The starting design was an antibody Fv modelled against large ribosomal subunit protein uL23 from Boreoeutheria.

Target sequence: MFRRQKEKTGLEALYLGNSKWKSAPRRNKLDHYAIIKFPLTTESAMKKIEDNNTLVFIVDVQANKHQITQAVKKLYDMDVAKVNTLIRPDEEKQAYVQLAPDYDALDVANKIGII

Starting design: VH: QVQLPESGPRLVKPSETLSLTCSVSGESITNPKNLWTWIRQHPGKGLEWIGNIGAFGIPNYSPSLKTRLTISIDTSKNQFYLRLNSATAADTAVYYCARMPIPFGRKASPDDVDVVWGQGTTVTVSS VL: DIVMTQSPLSLPVTPGEPASISCRSSQSLQIRTGKNNLDWYLQKPGQSPQLLIYLASKRASGVPDRFSGSGSGTYFTLKISRVEAEDVGVYYCMQNLRKPYTFGQGTKVEIK

Structure prediction before any mutation:
């Protein structure tokens, strides 16, 4: 392609060596939901729930710890003790969201439907 | 105002699949604070939780029905579904869908815990 | 499965008088934070169930203050301080601590 059109995933699955097009996000409740993509339900993630009062999510790669904390507070009305993040080999961002002591991550996980 | 009408065939033959749709209006089914729930009530009996599904698409099933049961969600149609394979007369019941909000916080308001039920649809399994 | 047992199963009442319904669970419904995962529902004749009480003691939106819930662990009570005619129906307790979520058998409240 002499111009680099696009894939939607299809757009970007096929092209060229350059940059991606972005649309401007809107700042509302959907922005907070978009930061939190989905929970991990792996055995290691379940162990974090049980042992460390911690939920594990895949999040927007551009989100920082403060934004992740605010997203959890707004979406779920929960206090967060701390957030740690890492970048996975597949370049997704993984967030460890430790809940404040007055929240029970196992109960929360059951209620949001991840276990 | 949130409404959850159930729809689907009211008569199902034994061994066939019982299929129901819950159409959600007045709220997005993608709200992560809600569990989209199926509950049934056999004639003259109490309530039985069948299962639920959250916005992340992970279903949970009653163990007694798990081998025959599928609950799924279609966010583009704002609907969630019940399929119960190999129906028997024991599956005759009124089927309700419900939105069951999740009260996590110490400061959750009463509105955050508002449970909304559909009107219920009677499904009869008979030859 | 957590078994929920209600008592009584039938409760004839006179309007203006108090009523009390108990609910016992086969396991504690209390989580580490002290909250109790116990709800109360009313199903009026010919209607879908409606939530009355959540977390054992908190009234749902629009529920009159004559309804109150109490209890902890394995034993819970719903009280109606002055029964009104529109309070007739079947009352259910439900636990949402462990799947499958389970209901009590129901208590049918009716006018004498």
């Amino acid at each position: 392609m002499f111009r680099r059109q696009k894939e939607k995933t299809g757009l970007e699955a096929l092209y060229l060596g350059n940059s991606k097009w972005k649309s401007a996000p809107r700042r509302n409740k959907l922005d907070h939901y978009a930061i939190i993509k989905f929970p991990l339900t792996t055995e290691s993630a379940m162990k974090k729930i049980e042992d460390n009062n911690t939920l594990v999510f895949i999040v927007d790669v551009q989100a920082n710890k403060h934004q992740i904390t605010q997203a959890v507070k707004k979406l779920y009305d929960m206090d967060v003790a701390k957030v740690n993040t890492l970048i996975r080999p597949d370049e997704e961002k993984q967030a460890y969201v430790q809940l404040a002591p007055d929240y029970d991550a196992l109960d929360v996980a059951n209620k949001i439907g991840i276990i | 105002q949130v409404q959850l009408p159930e729809s689907g065939p009211r008569l199902v033959k034994p061994s066939e699949t019982l299929s129901l749709t819950c159409s959600v209006s007045g709220e997005s089914i993608t709200n992560p604070k809600n569990l989209w729930t199926w509950i049934r009530q056999h004639p003259g009996k109490g309530l039985e939780w069948i299962g639920n599904i959250g916005a992340f698409g992970i279903p949970n099933y009653s163990p007694s029905l798990k081998t025959r049961l599928t609950i799924s969600i279609d966010t583009s149609k704002n609907q969630f579904y019940l399929r119960l394979n190999s129906a028997t007369a024991a599956d005759t019941a009124v089927y309700y869908c419900a939105r069951m909000p999740i009260p996590f916080g110490r400061k959750a308001s009463p509105d955050d815990v508002d449970v909304v039920w559909g009107q219920g649809t009677t499904v009869t399994v008979s030859s | 499965d957590i078994v929920m047992t209600q008592s009584p199963l039938s409760l004839p009442v006179t309007p203006g008088e108090p009523a009390s319904i108990s609910c016992r669970s086969s396991q504690s419904l209390q989580i580490r934070t002290g909250k109790n995962n116990l709800d109360w529902y009313l199903q009026k004749p010919g209607q879908s169930p409606q939530l009355l009480i959540y977390l054992a003691s908190k009234r749902a939106s629009g529920v009159p203050d004559r309804f109150s819930g109490s209890g902890s662990g394995t034993y819970f009570t719903l009280k109606i301080s002055r029964v009104e005619a529109e309070d007739v129906g079947v009352y259910y307790c439900m636990q949402n601590l462990r799947k499958p979520y389970t209901f009590g058998q129901g208590t049918k409240v009716e006018i004498k």

All structures were predicted, and each mutation's effect was inferred from the modelled interface rather than measured. Numbering runs sequentially along each chain, with binder residues marked heavy or light.

Heavy Phe104, in CDR-H3, sat among target Tyr76, Met78, Val108, Lys111 and Ile112. Heavy Phe56 rested on target Phe38 and Pro39, heavy Ile58 met target Ile114, and heavy Lys33 formed a salt bridge with target Asp77. The light chain bound largely through hydrogen bonds, with CDR-L1 along target Pro101 to Asp107 and CDR-L3 around target Asn110.

## Design 1: heavy 32 and 56

Heavy p.Pro32Leu + p.Phe56Val was predicted to be harmless but no better, so the starting design stayed. Heavy Leu32 kept the proline's contacts with target Tyr33 and Leu75 but lost Tyr76. The small heavy Val56 left target Phe38 and Pro39 and only grazed Tyr76. The pose shifted, and new contacts, including heavy Phe104 against target Tyr103, may have offset the losses.

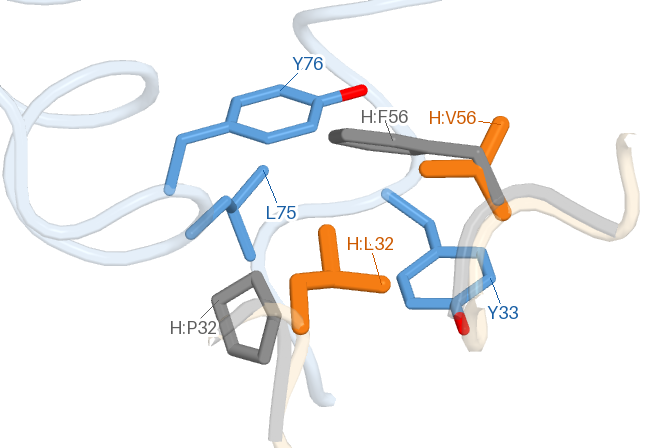
Heavy p.Pro32Leu + p.Phe56Val near target Tyr33, Leu75 and Tyr76, with the old binder laid onto the new pose, old side chains gray, new ones orange and target residues blue. The close-ups each come from a single predicted structure, whose polar contacts are dashed; some don't hold up in repeat predictions, and the text doesn't count them.

## Design 2: heavy 32

Heavy p.Pro32Tyr left the modelled interface about level and was not kept. Like proline, tyrosine lay against target Leu75 and Tyr76, though contact with target Tyr33 lapsed. This patch seemed to accept a larger ring without rewarding it.

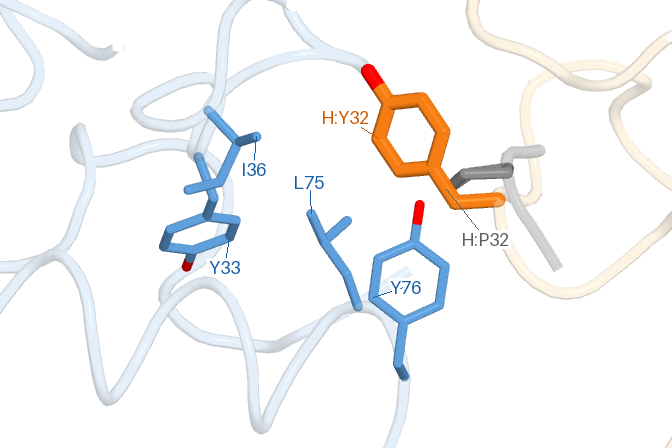
Heavy p.Pro32Tyr beside target Tyr33, Ile36, Leu75 and Tyr76.

## Design 3: light 32

With light p.Arg32Ile, the modelled interface deteriorated, and the mutation was dropped. Arginine had hydrogen-bonded to the backbone of target Pro101 and Tyr103. Isoleucine, whose side chain cannot do so, leaned on target Asp104 and bonded to it through its own backbone. The pose also moved, and heavy Ile58 left target Ile114, so the cost may not have been purely local.

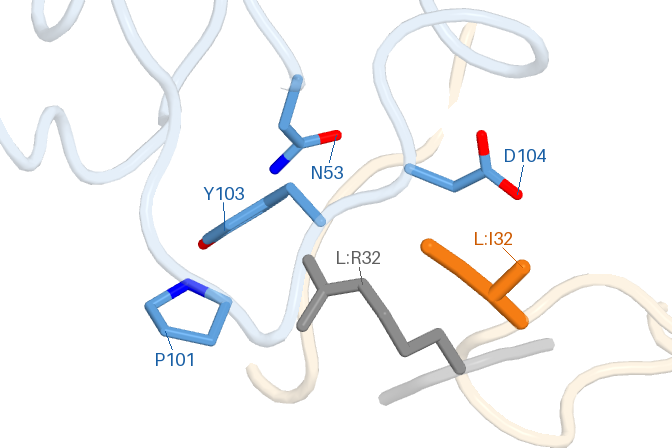
Light p.Arg32Ile with target Asn53, Pro101, Tyr103 and Asp104.

## Design 4: light 33 and 37

Light p.Thr33Asn + p.Asn37Trp was predicted to be very harmful and was discarded. Light residue 33 traded packing on target Asp102 and Tyr103 for a hydrogen bond to the Asp102 backbone. Light residue 37 lost its hydrogen bond to target Asp107 and instead pressed against Asp107 and Lys111. In the shifted pose, heavy Lys33 lost its salt bridge to target Asp77. Replacing a carboxylate's polar partner with a bulky ring was a plausible cause, but neither mutation was tried alone.

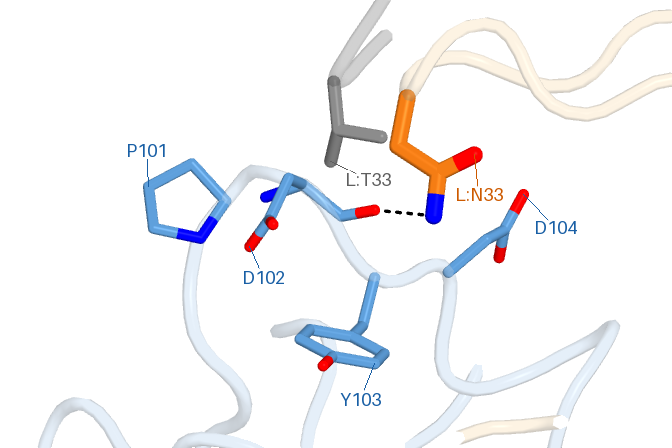
Light p.Thr33Asn alongside target Pro101, Asp102, Tyr103 and Asp104.

## Design 5: light 101

Light p.Tyr101Glu made little difference to the modelled interface and was set aside. The tyrosine's hydrogen bond to target Asn110 disappeared, and glutamate found no lasting partner. The backbone of light Asn96 picked up a bond to that same asparagine, perhaps compensating.

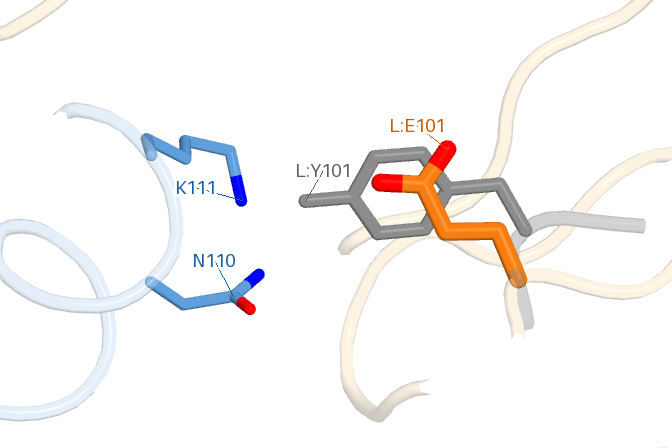
Light p.Tyr101Glu with target Asn110 and Lys111.

## Design 6: light 32

Light p.Arg32Phe was predicted to be harmless, and the starting design remained the best design so far. Phenylalanine gave up the bonds to the target Pro101 and Tyr103 backbone and lay against target Asp104. Since isoleucine had lost the same bonds, their loss alone could not explain design 3. A flat ring may fit this surface better than a branched side chain.

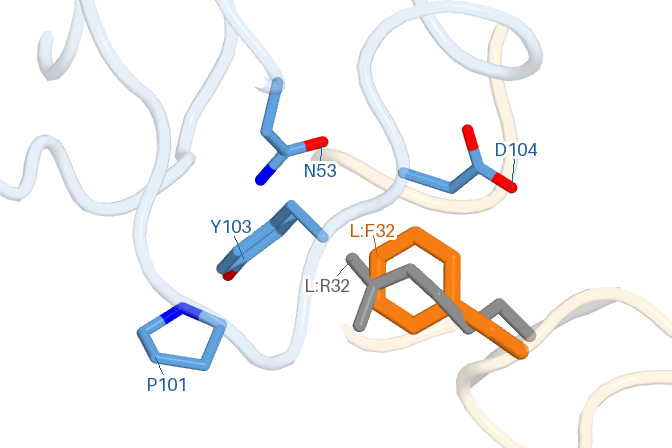
Light p.Arg32Phe near target Asn53, Pro101, Tyr103 and Asp104.

## Design 7: heavy 114 and light 97

The modelled interface improved with heavy p.Asp114Thr + light p.Leu97Ile, and both were carried forward. Heavy residue 114 had no stable target contact before or after, while light residue 97 kept its backbone bond to target Asn110. The pose shifted, adding a salt bridge from heavy Lys107 to target Asp79 and contact between heavy Phe56 and target Phe57. The benefit appeared indirect and could not be assigned to either mutation.

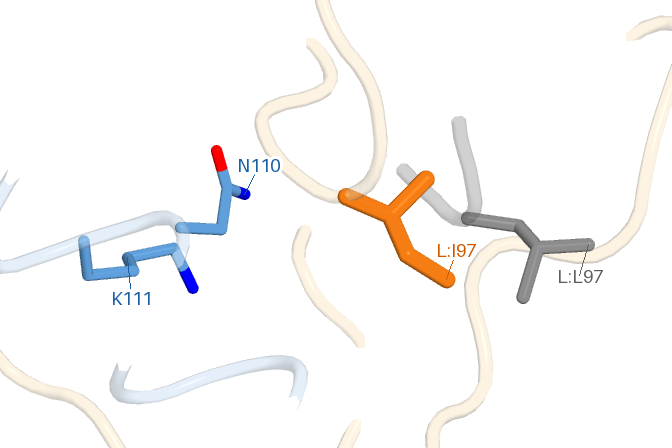
Light p.Leu97Ile beside target Asn110 and Lys111.

## Design 8: light 32

On this new background, light p.Arg32Lys was predicted to be neutral and was not adopted. Arginine had by now reached target Asn53. Lysine lost that hydrogen bond but kept a backbone bond to target Asp104 and packed against it, preserving a positive charge beside an acidic residue.

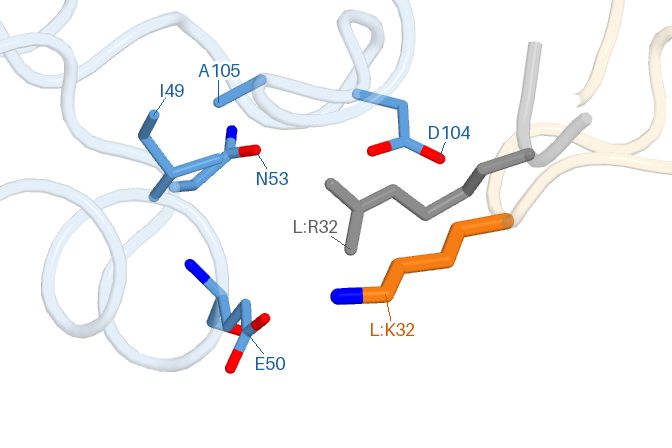
Light p.Arg32Lys among target Ile49, Glu50, Asn53, Asp104 and Ala105.

## Design 9: heavy 59 and light 35

Heavy p.Pro59Ala + light p.Lys35Leu was predicted to be helpful and became the best design so far. Neither new residue held a target contact, and of the old pair only light Lys35 had brushed target Asp102. Elsewhere, the heavy Pro103 backbone gained a hydrogen bond to target Lys111, and heavy Phe104 reached target Tyr103. The loops may have settled differently, though which mutation mattered was unresolved.

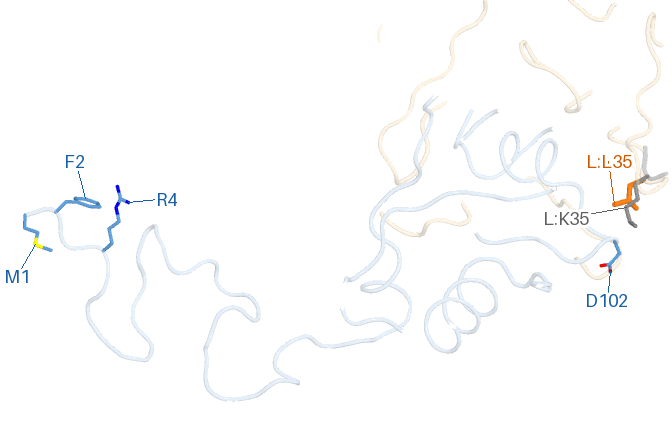
Light p.Lys35Leu with target Met1, Phe2, Arg4 and Asp102.

## Design 10: heavy 58 and light 97

Under heavy p.Ile58Ser + light p.Ile97Val the modelled interface deteriorated, so neither was kept. Heavy residue 58 exchanged hydrophobic packing on target Ile114 for contact with target Gly113 and a hydrogen bond to its backbone. Light residue 97 lost its faint touch on target Asn110, and heavy Pro103 and Phe104 both let go of target Lys111. The smaller side chains may have supported the interface less well, but their effects could not be separated.

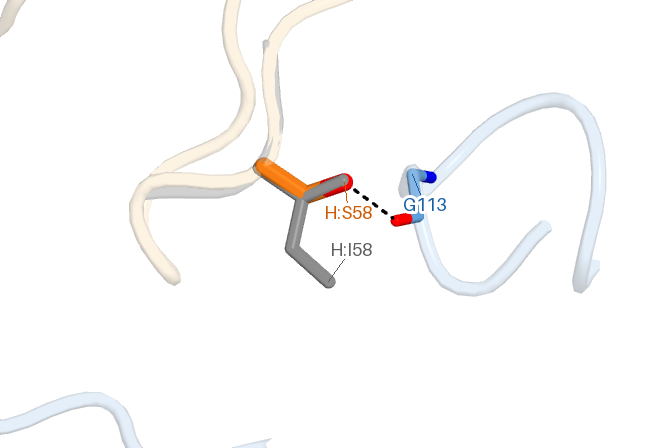
Heavy p.Ile58Ser at target Gly113, with the old binder laid onto the new pose.

## Design 11: heavy 56 and light 32

Heavy p.Phe56Leu + light p.Arg32Ala was predicted to be harmful and was rejected. Where the ring had rested on target Phe38 and Pro39, leucine only skimmed the surface. Alanine lost the arginine's hydrogen bond to target Asn53 and its salt bridge to target Asp104. Either loss could have mattered, although design 1 had tolerated valine at heavy 56 on an earlier background.

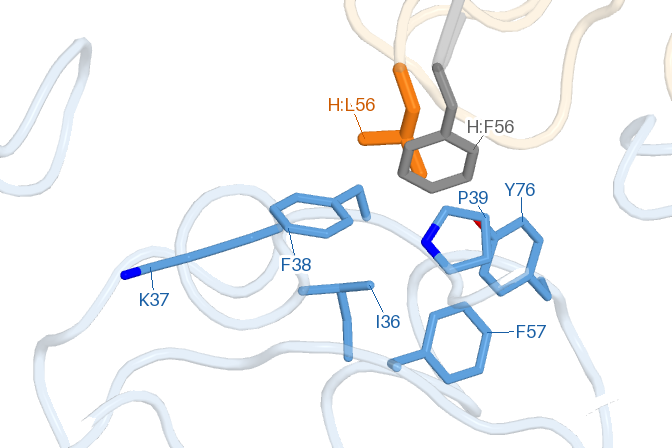
Heavy p.Phe56Leu near target Ile36, Lys37, Phe38, Pro39, Phe57 and Tyr76.

## Design 12: heavy 101

Heavy p.Pro101Arg improved the modelled interface and was carried forward. Neither side chain made steady contact with the target, so direct contacts did not explain the gain. Light Arg32 left target Asp104 and regained its bonds to the backbone of target Pro101 and Tyr103. Removing proline may have relaxed CDR-H3, or the added charge may have suited the site's several aspartates.

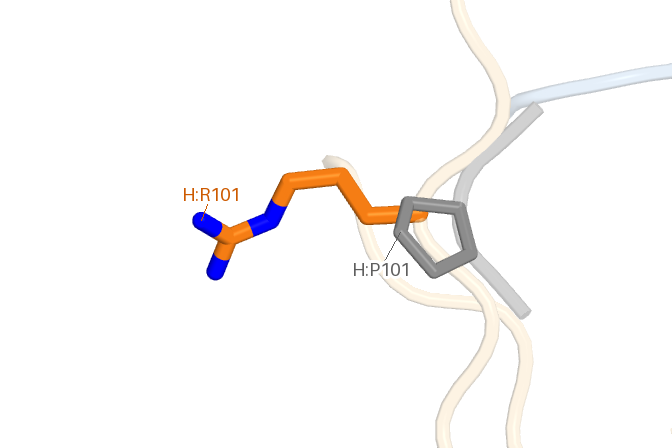
Heavy p.Pro101Arg, with no target residue close enough to be drawn.

## Design 13: heavy 32

Tried alone, heavy p.Pro32Leu was predicted to be harmless but did not displace the best design so far. Leucine covered target Leu75 and Tyr76 just as proline had, consistent with a permissive hydrophobic contact.

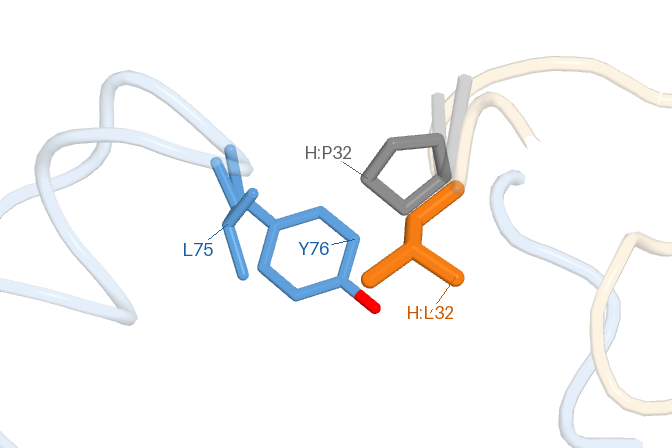
Heavy p.Pro32Leu against target Leu75 and Tyr76.

## Design 14: light 31

The modelled interface held steady with light p.Ile31Leu, which was not retained. Both isomers packed against target Asp107, suggesting that the position of the branch mattered little here.

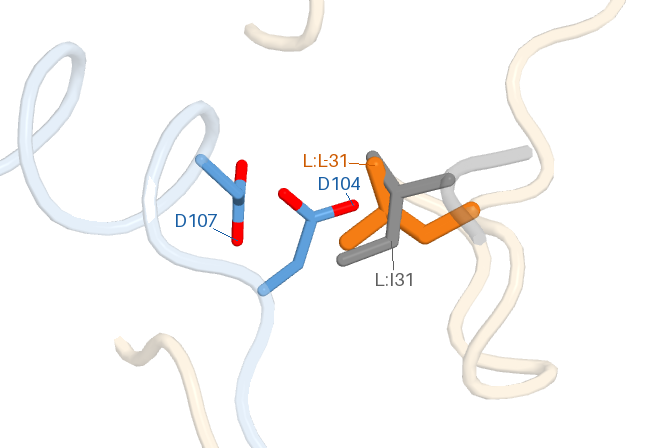
Light p.Ile31Leu beside target Asp104 and Asp107.

## Design 15: heavy 58 and light 101

Heavy p.Ile58Met + light p.Tyr101Phe was predicted to be neutral and was left out. The longer methionine kept target Ile114 and also reached target Pro39 and Thr41. Phenylalanine still lay on target Asn110 but lacked the hydroxyl to bond with it. The effects may have cancelled, or both may have been small.

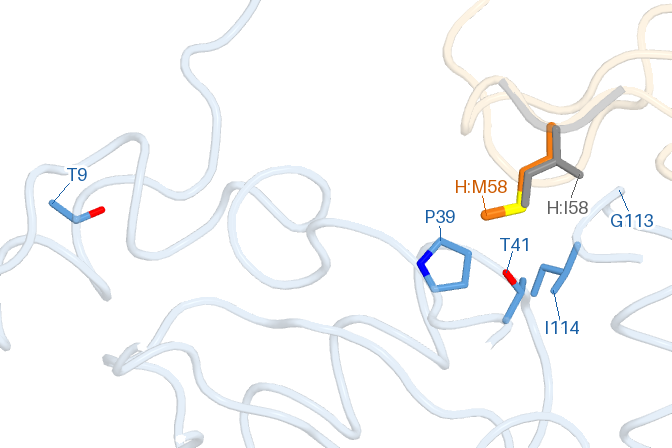
Heavy p.Ile58Met among target Thr9, Pro39, Thr41, Gly113 and Ile114.

## The final design and what the predictions favored

Design 12 was the best overall, with a confidently predicted interface far better than the starting one. It carried heavy p.Pro59Ala + p.Pro101Arg + p.Asp114Thr and light p.Lys35Leu + p.Leu97Ile.

Final design: VH: QVQLPESGPRLVKPSETLSLTCSVSGESITNPKNLWTWIRQHPGKGLEWIGNIGAFGIANYSPSLKTRLTISIDTSKNQFYLRLNSATAADTAVYYCARMRIPFGRKASPDDVTVVWGQGTTVTVSS VL: DIVMTQSPLSLPVTPGEPASISCRSSQSLQIRTGLNNLDWYLQKPGQSPQLLIYLASKRASGVPDRFSGSGSGTYFTLKISRVEAEDVGVYYCMQNIRKPYTFGQGTKVEIK

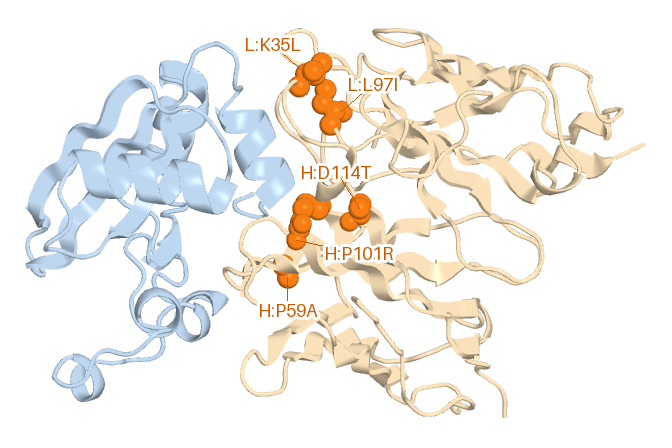
The whole final complex, with the target pale blue, the binder pale orange and side chains that differ from the start as orange spheres.

The predictions favored a hydrophobic center with polar contacts around it. Heavy Phe104 filled the patch around target Tyr76, Met78, Val108 and Ile112, while heavy Lys33 and Lys107 paired with target Asp77 and Asp79. These three binder residues were never mutated, so their importance rested on contacts alone.

Paired mutations suggested keeping a sizeable hydrophobic residue at heavy 58 for target Ile114, threonine at light 33, and a compact hydrogen-bonding residue at light 37 for target Asp107. Phenylalanine at heavy 56 covered target Phe38 and Pro39 best, though it was not always required. Light 32 accepted arginine, lysine or phenylalanine, and heavy 32, light 31 and light 101 tolerated every replacement tried.

The predictions disfavored isoleucine at light 32, shrinking heavy 56 with light 32 or heavy 58 with light 97, and above all asparagine at light 33 combined with tryptophan at light 37. They favored preserving the main contacts while varying nearby loop positions whose side chains made little or no contact with the target.